Mutating a minibinder against a Bacteroidota family 1 glycosyl transferase

A phenylalanine on one of the target's helices marks this binding site, with a proline beside it, a strip of nonpolar and aromatic side chains beyond, and lysines and arginines along the edge. The target is a family 1 glycosyl transferase from Bacteroidota, possibly a single domain of it, and the binder is a helical protein of 63 residues. All structures and changes in binding described here are computed, and none has been checked by experiment.

Target sequence: MTKIILVGPASPLRGGISDFNEALAKSLVEKGFLVEIISFSLQYPKFLFPGKSQNRVEQTEAFNFKIVPIINSINPFSWLRTAKYIKGKNPSKVFIRFWMPFFAPCLGIIGGYLKRKKIPVFGIVDNAIAHEKRLGDTMLVNYFLNKCDSHFTLSEKVKKDIKKINNRVSVESLFHPIYNTYNKITDKASALKSLNLKEGKYILFFGLIRKYKGLDLAIRAMSNKLIVEKNIKLIIAGEFYDSEKKYKDLIRDLSLKNIIIYNQFIENKQVPDFFSVSNLVILPYTSATQSGVTQLAMYYKKPMLVTNVGGLPEIIDHKKDGYISSTNPEEMSKYILDYFSQDNKEMEMSSAISIKQDSYSWDNFVKKIIN

Starting binder sequence: LREIIEELLNYFLRFASREDRSDVEDFFEFLREIDDEIDLAIILFAFLNYARRNPRFFRRFFR

Predicted starting complex, target first:
């Protein structure tokens, strides 16, 4: 049985990279591989993350793979012990997760040791770009890049960034797989009844409401005269991290009647209801790297309207399975109106998402990195 | 550069506690397997930062 080692954060460490690594390990085990995740005993030192726990609040799963938390990111003795531990396992392939320059010394030394021992080493790179004026960050990224046999990226943008730093390394652009761990969608009639809503045209703003998520931009977009006339409504579902008052004042000042607020923590069992009733999901973010809401929208096959910030547009084929907008509320209004201009747009875009969902499977991701 | 790293490690070995000594010797053995001067420089920089954050190593180094 072929042994695969993944190097990167995992449970109990929190974050999207831990979630990814665990999902990848599960998919590899389901394919018949023996898998271990070599994770951190210390991921972020206190000078980077003072006073906050880096662990998940809830430990919910028994894993069918081993997690070995032995890497101290700042202790070079642990790098030695980690590299020798991995070599002693005689893995067929080692995949090293890389997402910021800080980890380049730690992960690069481990990768370089294994590469010198003729173990195939592959980077999975989430973020390569440093500001070009920051020579230190670019040097650190380039150091790591040279310590793997080749690299995979989750987007074409990151591949291009890598090639700007080092055009000699081998890089293959893949995709971010779509998680399939969510509750199944509920039928629309049941979801409408559960949420106490009438049949209608709904746009969903979902998740913890933070300033960078641009809820104010979505509210302003909903003030467009034609949107109001077409009875298109915005559902705001989630807790307000800051004050709800700011947004309620804005709704009042614009005299809006087409805004529906569910200011609460949305339990996992309720999430399918919100996506089921909604025709379109809006992510009007002013800054972003990634969003878990894009994963939910893709899983539920709901078209998205996203702003052109960070990595949000990468999962969208503009006007084919969603919309990519500037942060200008008037542009958002135009795309909302375009979306609702024909009854069949949701079905057409949902079908395009379904094809993309099949292509972006964990099965396909595993096949590409193993071969 | 290797000679410099080895001299620094030998210096620290004279002042290491029994518990620390095994880690330092294991680290020294690891360094003998490394030919790449950039790797050695990265390790030296990490080692010096580690020693600085652990004042007993830092004080002994500069005495």
């Amino acid at each position: 049985m072929t042994k695969i080692i993944l190097v990167g954060p995992a449970s109990p460490l929190r974050g999207g990279i831990s979630d990814f690594n665990e999902a990848l390990a599960k998919s590899l085990v389901e394919k018949g591989f023996l898998v271990e995740i070599i994770s951190f005993s210390l991921q972020y030192p206190k000078f980077l993350f003072p006073g906050k726990s880096q662990n998940r609040v809830e430990q919910t799963e028994a894993f069918n793979f081993k997690i070995v938390p032995i890497i101290n990111s700042i202790n070079p003795f642990s790098w030695l012990r980690t590299a020798k531990y991995i070599k002693g396992k005689n893995p067929s392939k080692v995949f090293i997760r890389f997402w910021m320059p800080f980890f380049a010394p730690c992960l690069g030394i481990i990768g370089g040791y294994l590469k010198r021992k003729k173990i195939p080493v592959f980077g999975i790179v989430d973020n390569a770009i440093a500001h070009e004026k920051r020579l230190g960050d670019t040097m650190l990224v380039n150091y790591f890049l040279n310590k793997c046999d080749s690299h995979f990226t989750l987007s074409e943008k990151v591949k291009k960034d890598i090639k700007k730093i080092n055009n000699r390394v081998s890089v293959e652009s893949l995709f971010h797989p779509i998680y399939n761990t969510y509750n199944k969608i509920t039928d629309k009639a049941s979801a409408l009844k559960s949420l106490n809503l009438k049949e209608g045209k709904y746009i969903l703003f979902f998740g913890l409401i933070r300033k960078y998520k641009g809820l104010d931009l979505a509210i302003r977009a909903m003030s467009n005269k034609l949107i109001v006339e077409k009875n298109i409504k915005l559902i705001i579902a989630g807790e307000f991290y800051d004050s709800e008052k700011k947004y309620k004042d804005l709704i009042r000042d614009l005299s809006l009647k087409n805004i529906i607020i569910y200011n609460q923590f949305i339990e996992n069992k309720q999430v399918p209801d919100f996506f089921s009733v909604s025709n379109l999901v809006i992510l009007p973010y002013t800054s972003a790297t990634q969003s878990g809401v894009t994963q939910l929208a893709m899983y539920y096959k709901k078209p998205m309207l996203v702003t052109n910030v960070g990595g949000l547009p990468e999962i969208i084929d503009h006007k084919k399975d969603g919309y990519i907008s500037s942060t200008n509320p008037e542009e958002m209004s135009k795309y909302i109106l375009d979306y609702f201009s024909q009854d069949n747009k949701e079905m057409e875009m949902s079908s395009a998402i379904s094809i993309k969902q099949d292509s972006y499977s964990w099965d396909n991701f595993v096949k590409k990195i193993i071969n | 550069l290797r000679e410099i790293i080895e001299e620094l490690l030998n210096y620290f070995l004279r002042f290491a506690s029994r518990e620390d000594r095994s880690d330092v010797e294991d680290f020294f053995e690891f360094l003998r397997e490394i030919d790449d001067e950039i790797d050695l420089a990265i390790i030296l920089f990490a080692f010096l930062n580690y020693a600085r954050r652990n004042p007993r190593f830092f004080r002994r180094f500069f005495r």

That phenylalanine is the target's Phe77. Together with Pro76, it meets binder Phe27 from helix 2, while binder Asp23 and Phe47 also lie against its ring. Binder Ile42 and Ile43, on helix 3, rest on the target's Ile109, and binder Glu33, Asp36 and Asp39 pair with the basic edge. Each design below adds mutations to the running best, at first the starting binder, and is compared with it.

The design V24E/I34V ranks worse. Binder position 24, on helix 2, has no lasting target contact as valine or glutamate, and loop position 34 only grazes the target's Arg116 in either form. The contacts do not explain the predicted loss, and the starting binder stays.

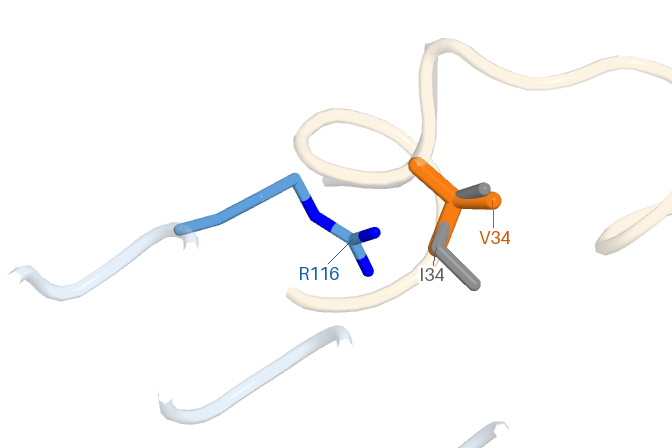
Binder mutation I34V near the target's Arg116, with the old side chain in gray, the new one in orange and target residues in blue. In every panel, a dashed line is a polar contact in that particular model; the text counts only contacts that most of the models share.

D39Q/A46V scores far below the running best and yields no reliable bound structure. Before mutation, binder Asp39 forms salt bridges with the target's Arg116 and Lys147, hydrogen bonds to Tyr143 and lies against Ile109. Binder Ala46, further along helix 3, fits against the target's Pro76 and Trp79. Glutamine removes the charge and valine adds branched bulk, so either could plausibly be responsible.

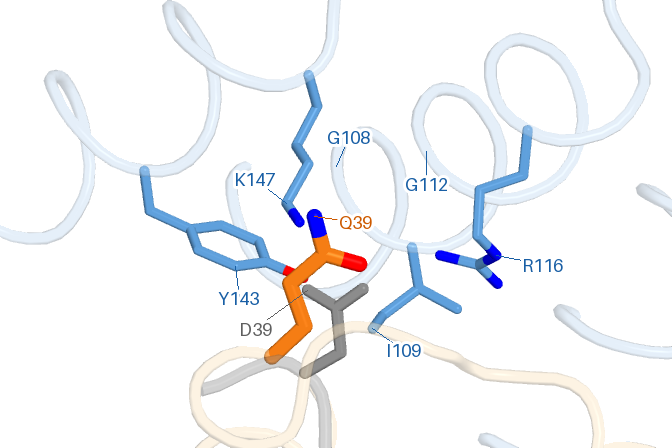
Binder mutation D39Q, laid onto the earlier design's pose, among target residues including Ile109, Arg116, Tyr143 and Lys147.

With F27M/F47S, the ranking is essentially unchanged. Binder Met27 keeps the phenylalanine's contacts with the target's Pro76 and Phe77 and also reaches Leu80, as suits a flexible nonpolar chain. Binder Ser47 gives up the packing on Phe77 and merely brushes Pro76. Neither ring seems indispensable, though one mutation may offset the other. The pair is not kept.

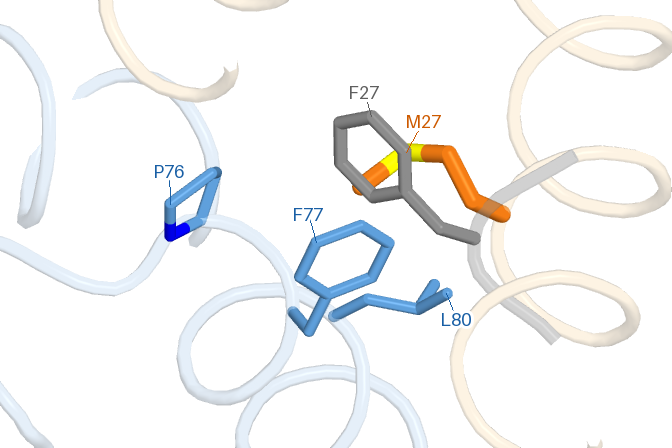
Binder mutation F27M beside the target's Pro76, Phe77 and Leu80.

F15A/E25R also scores about level with the running best and is set aside. Binder positions 15 and 25, on helices 1 and 2, make no sustained target contact before or after, which may be why losing a ring and reversing a charge matter so little.

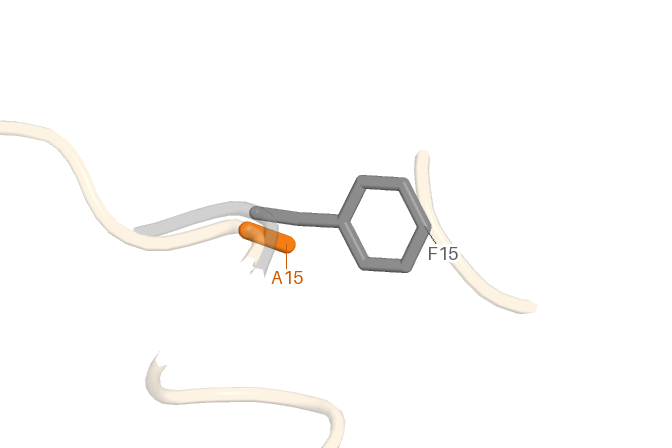
Binder mutation F15A, with the old binder laid onto the new pose and no target residue close enough to draw.

F27R/E33D is predicted to bind worse. Binder Arg27 still lies on the target's Phe77, but it loses Pro76 and brings a positive charge close to Arg81. On the same helix, binder Glu33 has a hydrogen bond to the target's Tyr113 and a salt bridge with Lys117, whereas the shorter aspartate hardly reaches either. Repulsion and lost reach are both reasonable explanations, and the starting binder is retained.

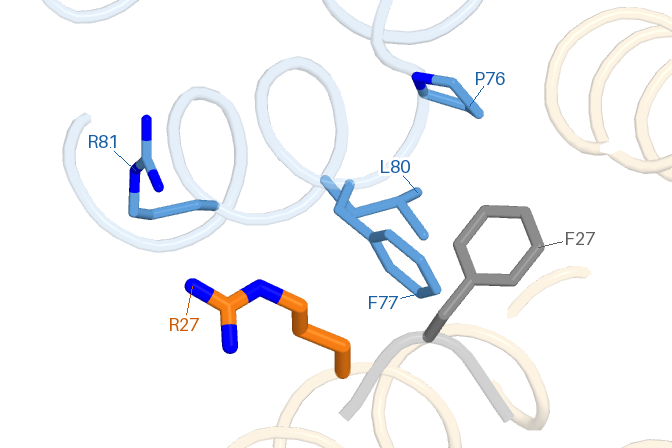
Binder mutation F27R among the target's Pro76, Phe77, Leu80 and Arg81.

D23L/A46M brings a predicted loss. Binder Leu23 lies on the target's Phe77 as the aspartate does, and Met46 adds Ile74 to the alanine's partners, Pro76 and Trp79. Elsewhere, however, binder Ile42 loses the target's Ile109, binder Tyr50 loses Pro76, and binder Arg53 leaves the target's own Phe47. The larger side chain at 46 may prop helix 3 away from the surface.

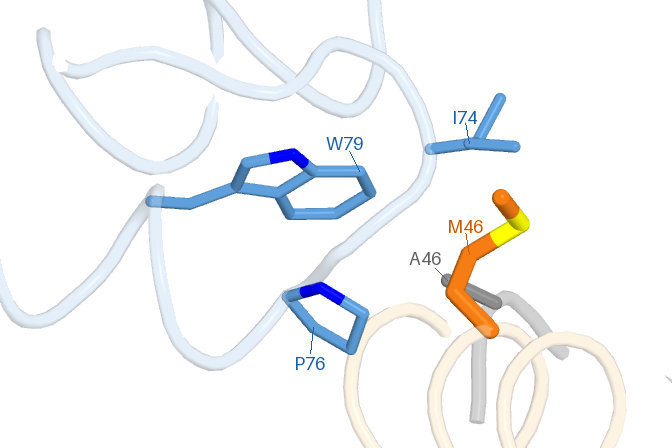
Binder mutation A46M against the target's Ile74, Pro76 and Trp79.

I43V/A46M ranks below the running best. Binder Val43 keeps the isoleucine's contact with the target's Ile109, and Met46 again extends to Ile74. Binder Phe61 arrives at the target's Asn75, Pro76 and Phe77, but binder Phe47 leaves Phe77 and Ile42 once more leaves Ile109. Every enlargement of Ala46 so far accompanies a predicted loss, which suggests limited room there, although each comes with another mutation. The starting binder still stands.

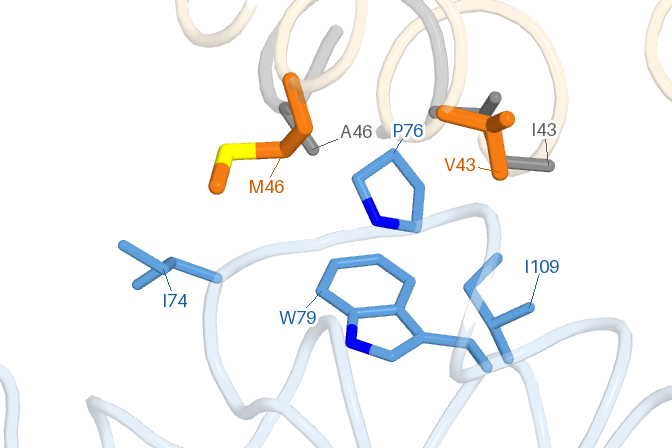
Binder mutations A46M and I43V with the target's Ile74, Pro76, Trp79 and Ile109.

I34V/I38A is predicted to bind better and becomes the running best. Binder Val34 still only grazes the target's Arg116, and Ala38, early in helix 3, keeps the isoleucine's contact with Tyr143. Binder Phe12 and Val24 now settle on the target's Phe77, and binder Phe47 gains Pro76. Some contacts lapse, including the hydrogen bond from binder Glu33 to the target's Tyr113 and the packing of binder Asp39 on Ile109. Smaller side chains may let the binder seat differently. I34V also appears in a design that ranks worse, so its effect seems to depend on, or be outweighed by, the accompanying mutation.

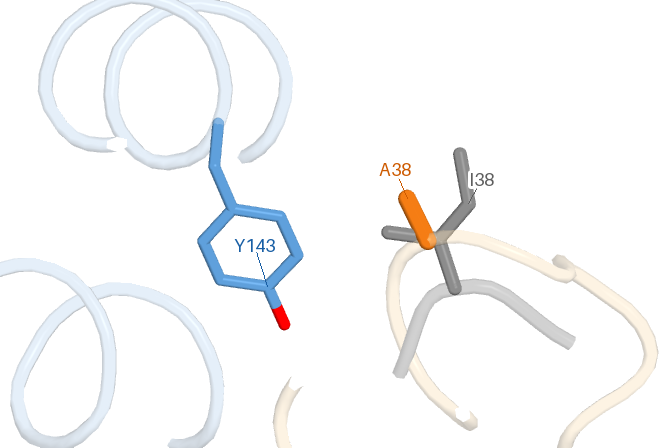
Binder mutation I38A beside the target's Tyr143.

I43L/R60E scores above the running best, and both mutations are carried forward. Binder Leu43 rests on the target's Ile109 as isoleucine does, and binder Asp39 regains its contact with that residue. Position 60, on binder helix 4, has no persistent target contact with either charge. Leucine's different branching may fit better, or the added negative charge may suit a basic site, but the pair does not separate these effects.

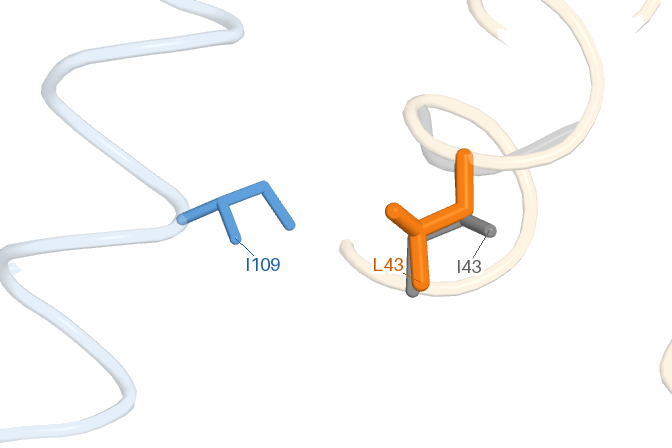
Binder mutation I43L against the target's Ile109.

For A38W/F47Y, the predicted loss is large. Binder Trp38 keeps the target's Tyr143 and adds Met139, while binder Tyr47 keeps Phe77 but loses Pro76. The tryptophan may be too bulky, or the tyrosine's hydroxyl awkward beside a nonpolar patch. Reaching more of the target evidently does not guarantee a better prediction, and both mutations are dropped.

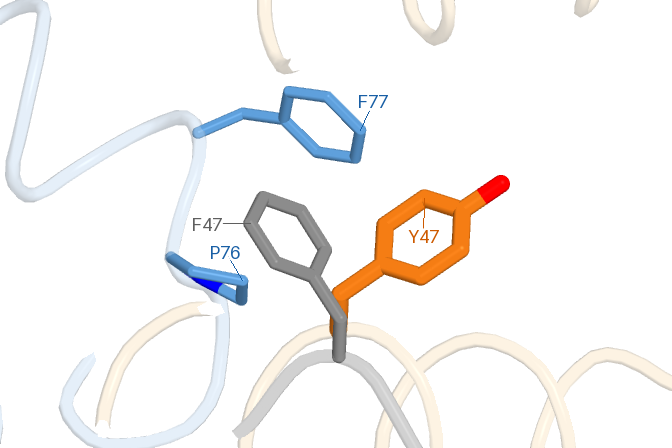
Binder mutation F47Y beside the target's Pro76 and Phe77.

L13Y/D20E ranks better and takes over as the running best. Neither binder position 13, on helix 1, nor position 20, on helix 2, touches the target consistently before or after. Glutamate generally favors a helix more than aspartate does, so an effect on the binder's fold is possible, but the contacts offer no explanation.

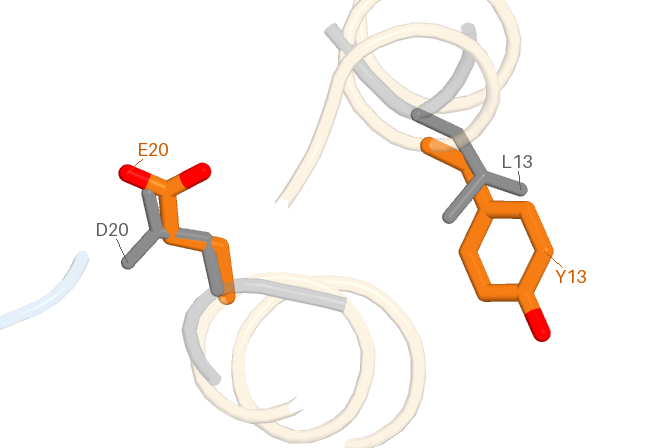
Binder mutations L13Y and D20E, with no target residue near enough to draw.

D39N/Y50K scores below the running best and is not adopted. Binder Asn39 keeps the packing on the target's Ile109 and hydrogen bonds to Tyr143 and Lys147, but a neutral amide cannot form the aspartate's salt bridges with Arg116 and Lys147. On the same helix, binder Tyr50 covers the target's Asn75, Pro76 and Phe77, whereas lysine retains only Phe77. Both designs that neutralize position 39 are predicted to bind worse, pointing to a role for its charge, though the lost ring may also count here.

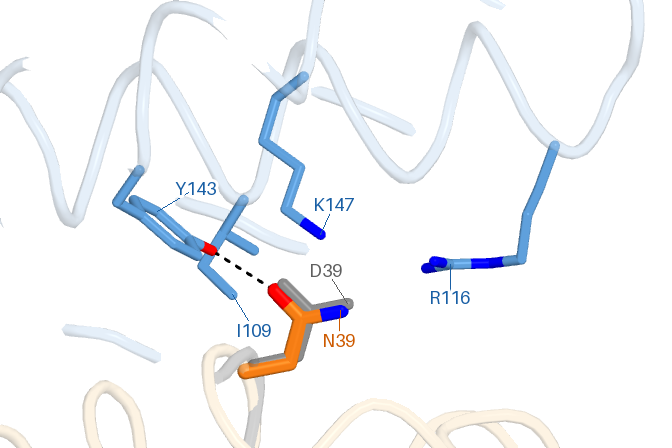
Binder mutation D39N among the target's Ile109, Arg116, Tyr143 and Lys147.

D35E/E37P makes little difference to predicted binding, and the running best holds. Binder position 35, in a loop, and position 37, at the start of helix 3, stay clear of the target in both forms. Proline is often accommodated in a helix's first turn, which may explain the tolerance.

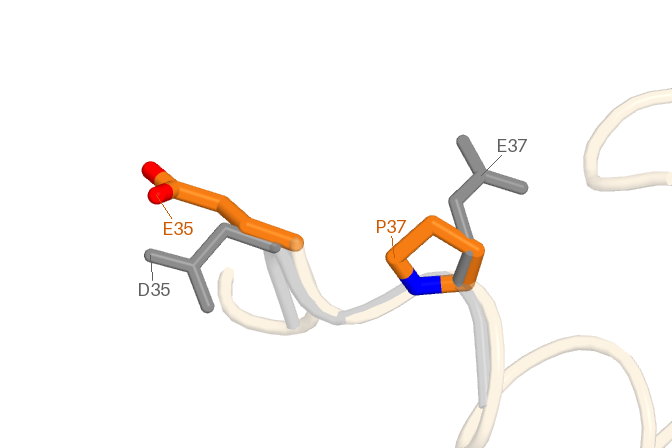
Binder mutations D35E and E37P, with no target residue close enough to draw.

E19D/A51I ranks alongside the running best without replacing it. Binder position 19, on helix 2, and position 51, on helix 3, form no regular target contacts with either side chain. Added bulk appears acceptable at 51, unlike at the closely packed position 46.

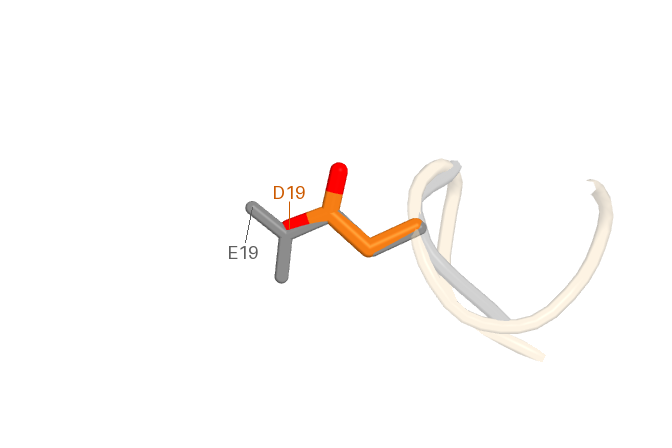
Binder mutation E19D, with no target residue near enough to show.

E19D/D26E produces neither a clear predicted gain nor a loss, and is not kept. Binder position 19 again stays off the target, and position 26, on helix 2, forms a salt bridge with the target's Lys84 as either aspartate or glutamate. Binder Phe27 loses the target's Pro76 and binder Phe30 loses Arg116, with no evident cost. A flexible lysine can probably meet an acid of either length.

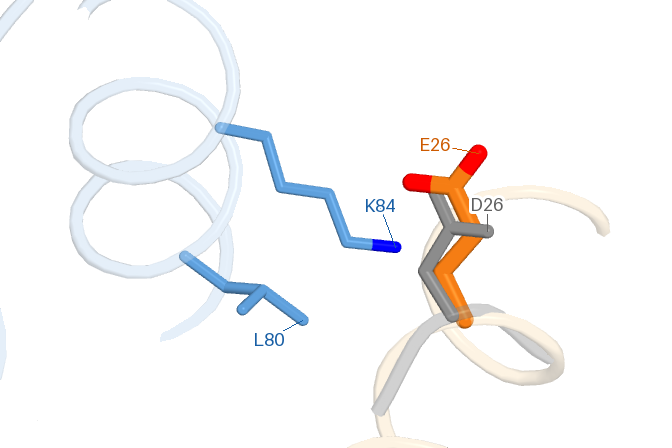
Binder mutation D26E near the target's Leu80 and Lys84.

N10D/E37P scores about the same as the running best, which remains in place. Binder positions 10, on helix 1, and 37 lack stable target contacts before and after. Binder Asp39 picks up packing on the target's Tyr143, without moving the ranking.

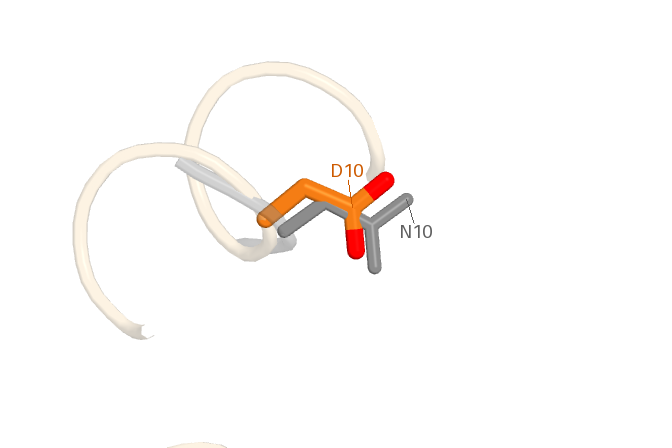
Binder mutation N10D, with no target residue close enough to show.

The best design overall carries L13Y/D20E/I34V/I38A/I43L/R60E. It is predicted to bind far better than the starting binder, and its interface is modelled with confidence.

Final binder sequence: LREIIEELLNYFYRFASREERSDVEDFFEFLREVDDEADLAILLFAFLNYARRNPRFFREFFR

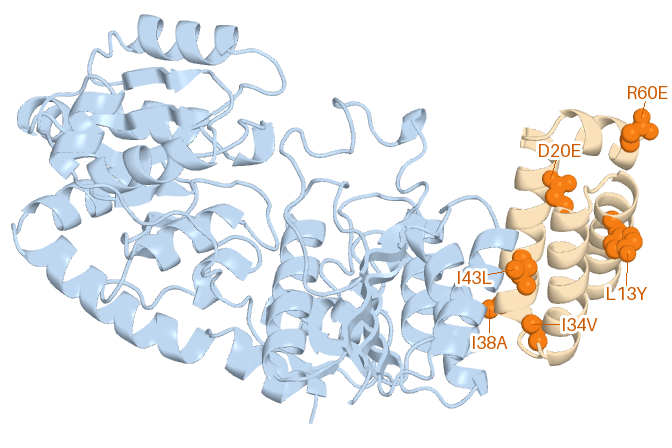
The whole final complex, with the target in pale blue, the binder in pale orange and the side chains that differ from the start as orange spheres.

The predictions favor a binder that surrounds the target's Phe77 and Pro76 with mostly nonpolar side chains. Binder Leu9, Phe12, Val24, Phe27, Phe47 and Tyr50 do this, although methionine at 27 with serine at 47 is tolerated. Binder Phe30, Ile42 and Leu43 continue the packing over the target's Ile109, with Phe30 also covering Leu80 and Tyr113. Alanine is favored at binder position 46, against the target's Pro76 and Trp79, and at 38, against Tyr143.

Around this core, the predictions favor acids facing the target's basic residues: binder Asp39 with Arg116 and Lys147, Asp36 with Lys147, Glu33 with Lys117, Asp23 with Arg81, and either acid at 26 with Lys84. Because the mutations come in pairs, the cautions are inferences. The binder changes to avoid are neutralizing Asp39, enlarging Ala46, placing a positive charge at 27 or 50, shortening Glu33, and combining tryptophan at 38 with tyrosine at 47.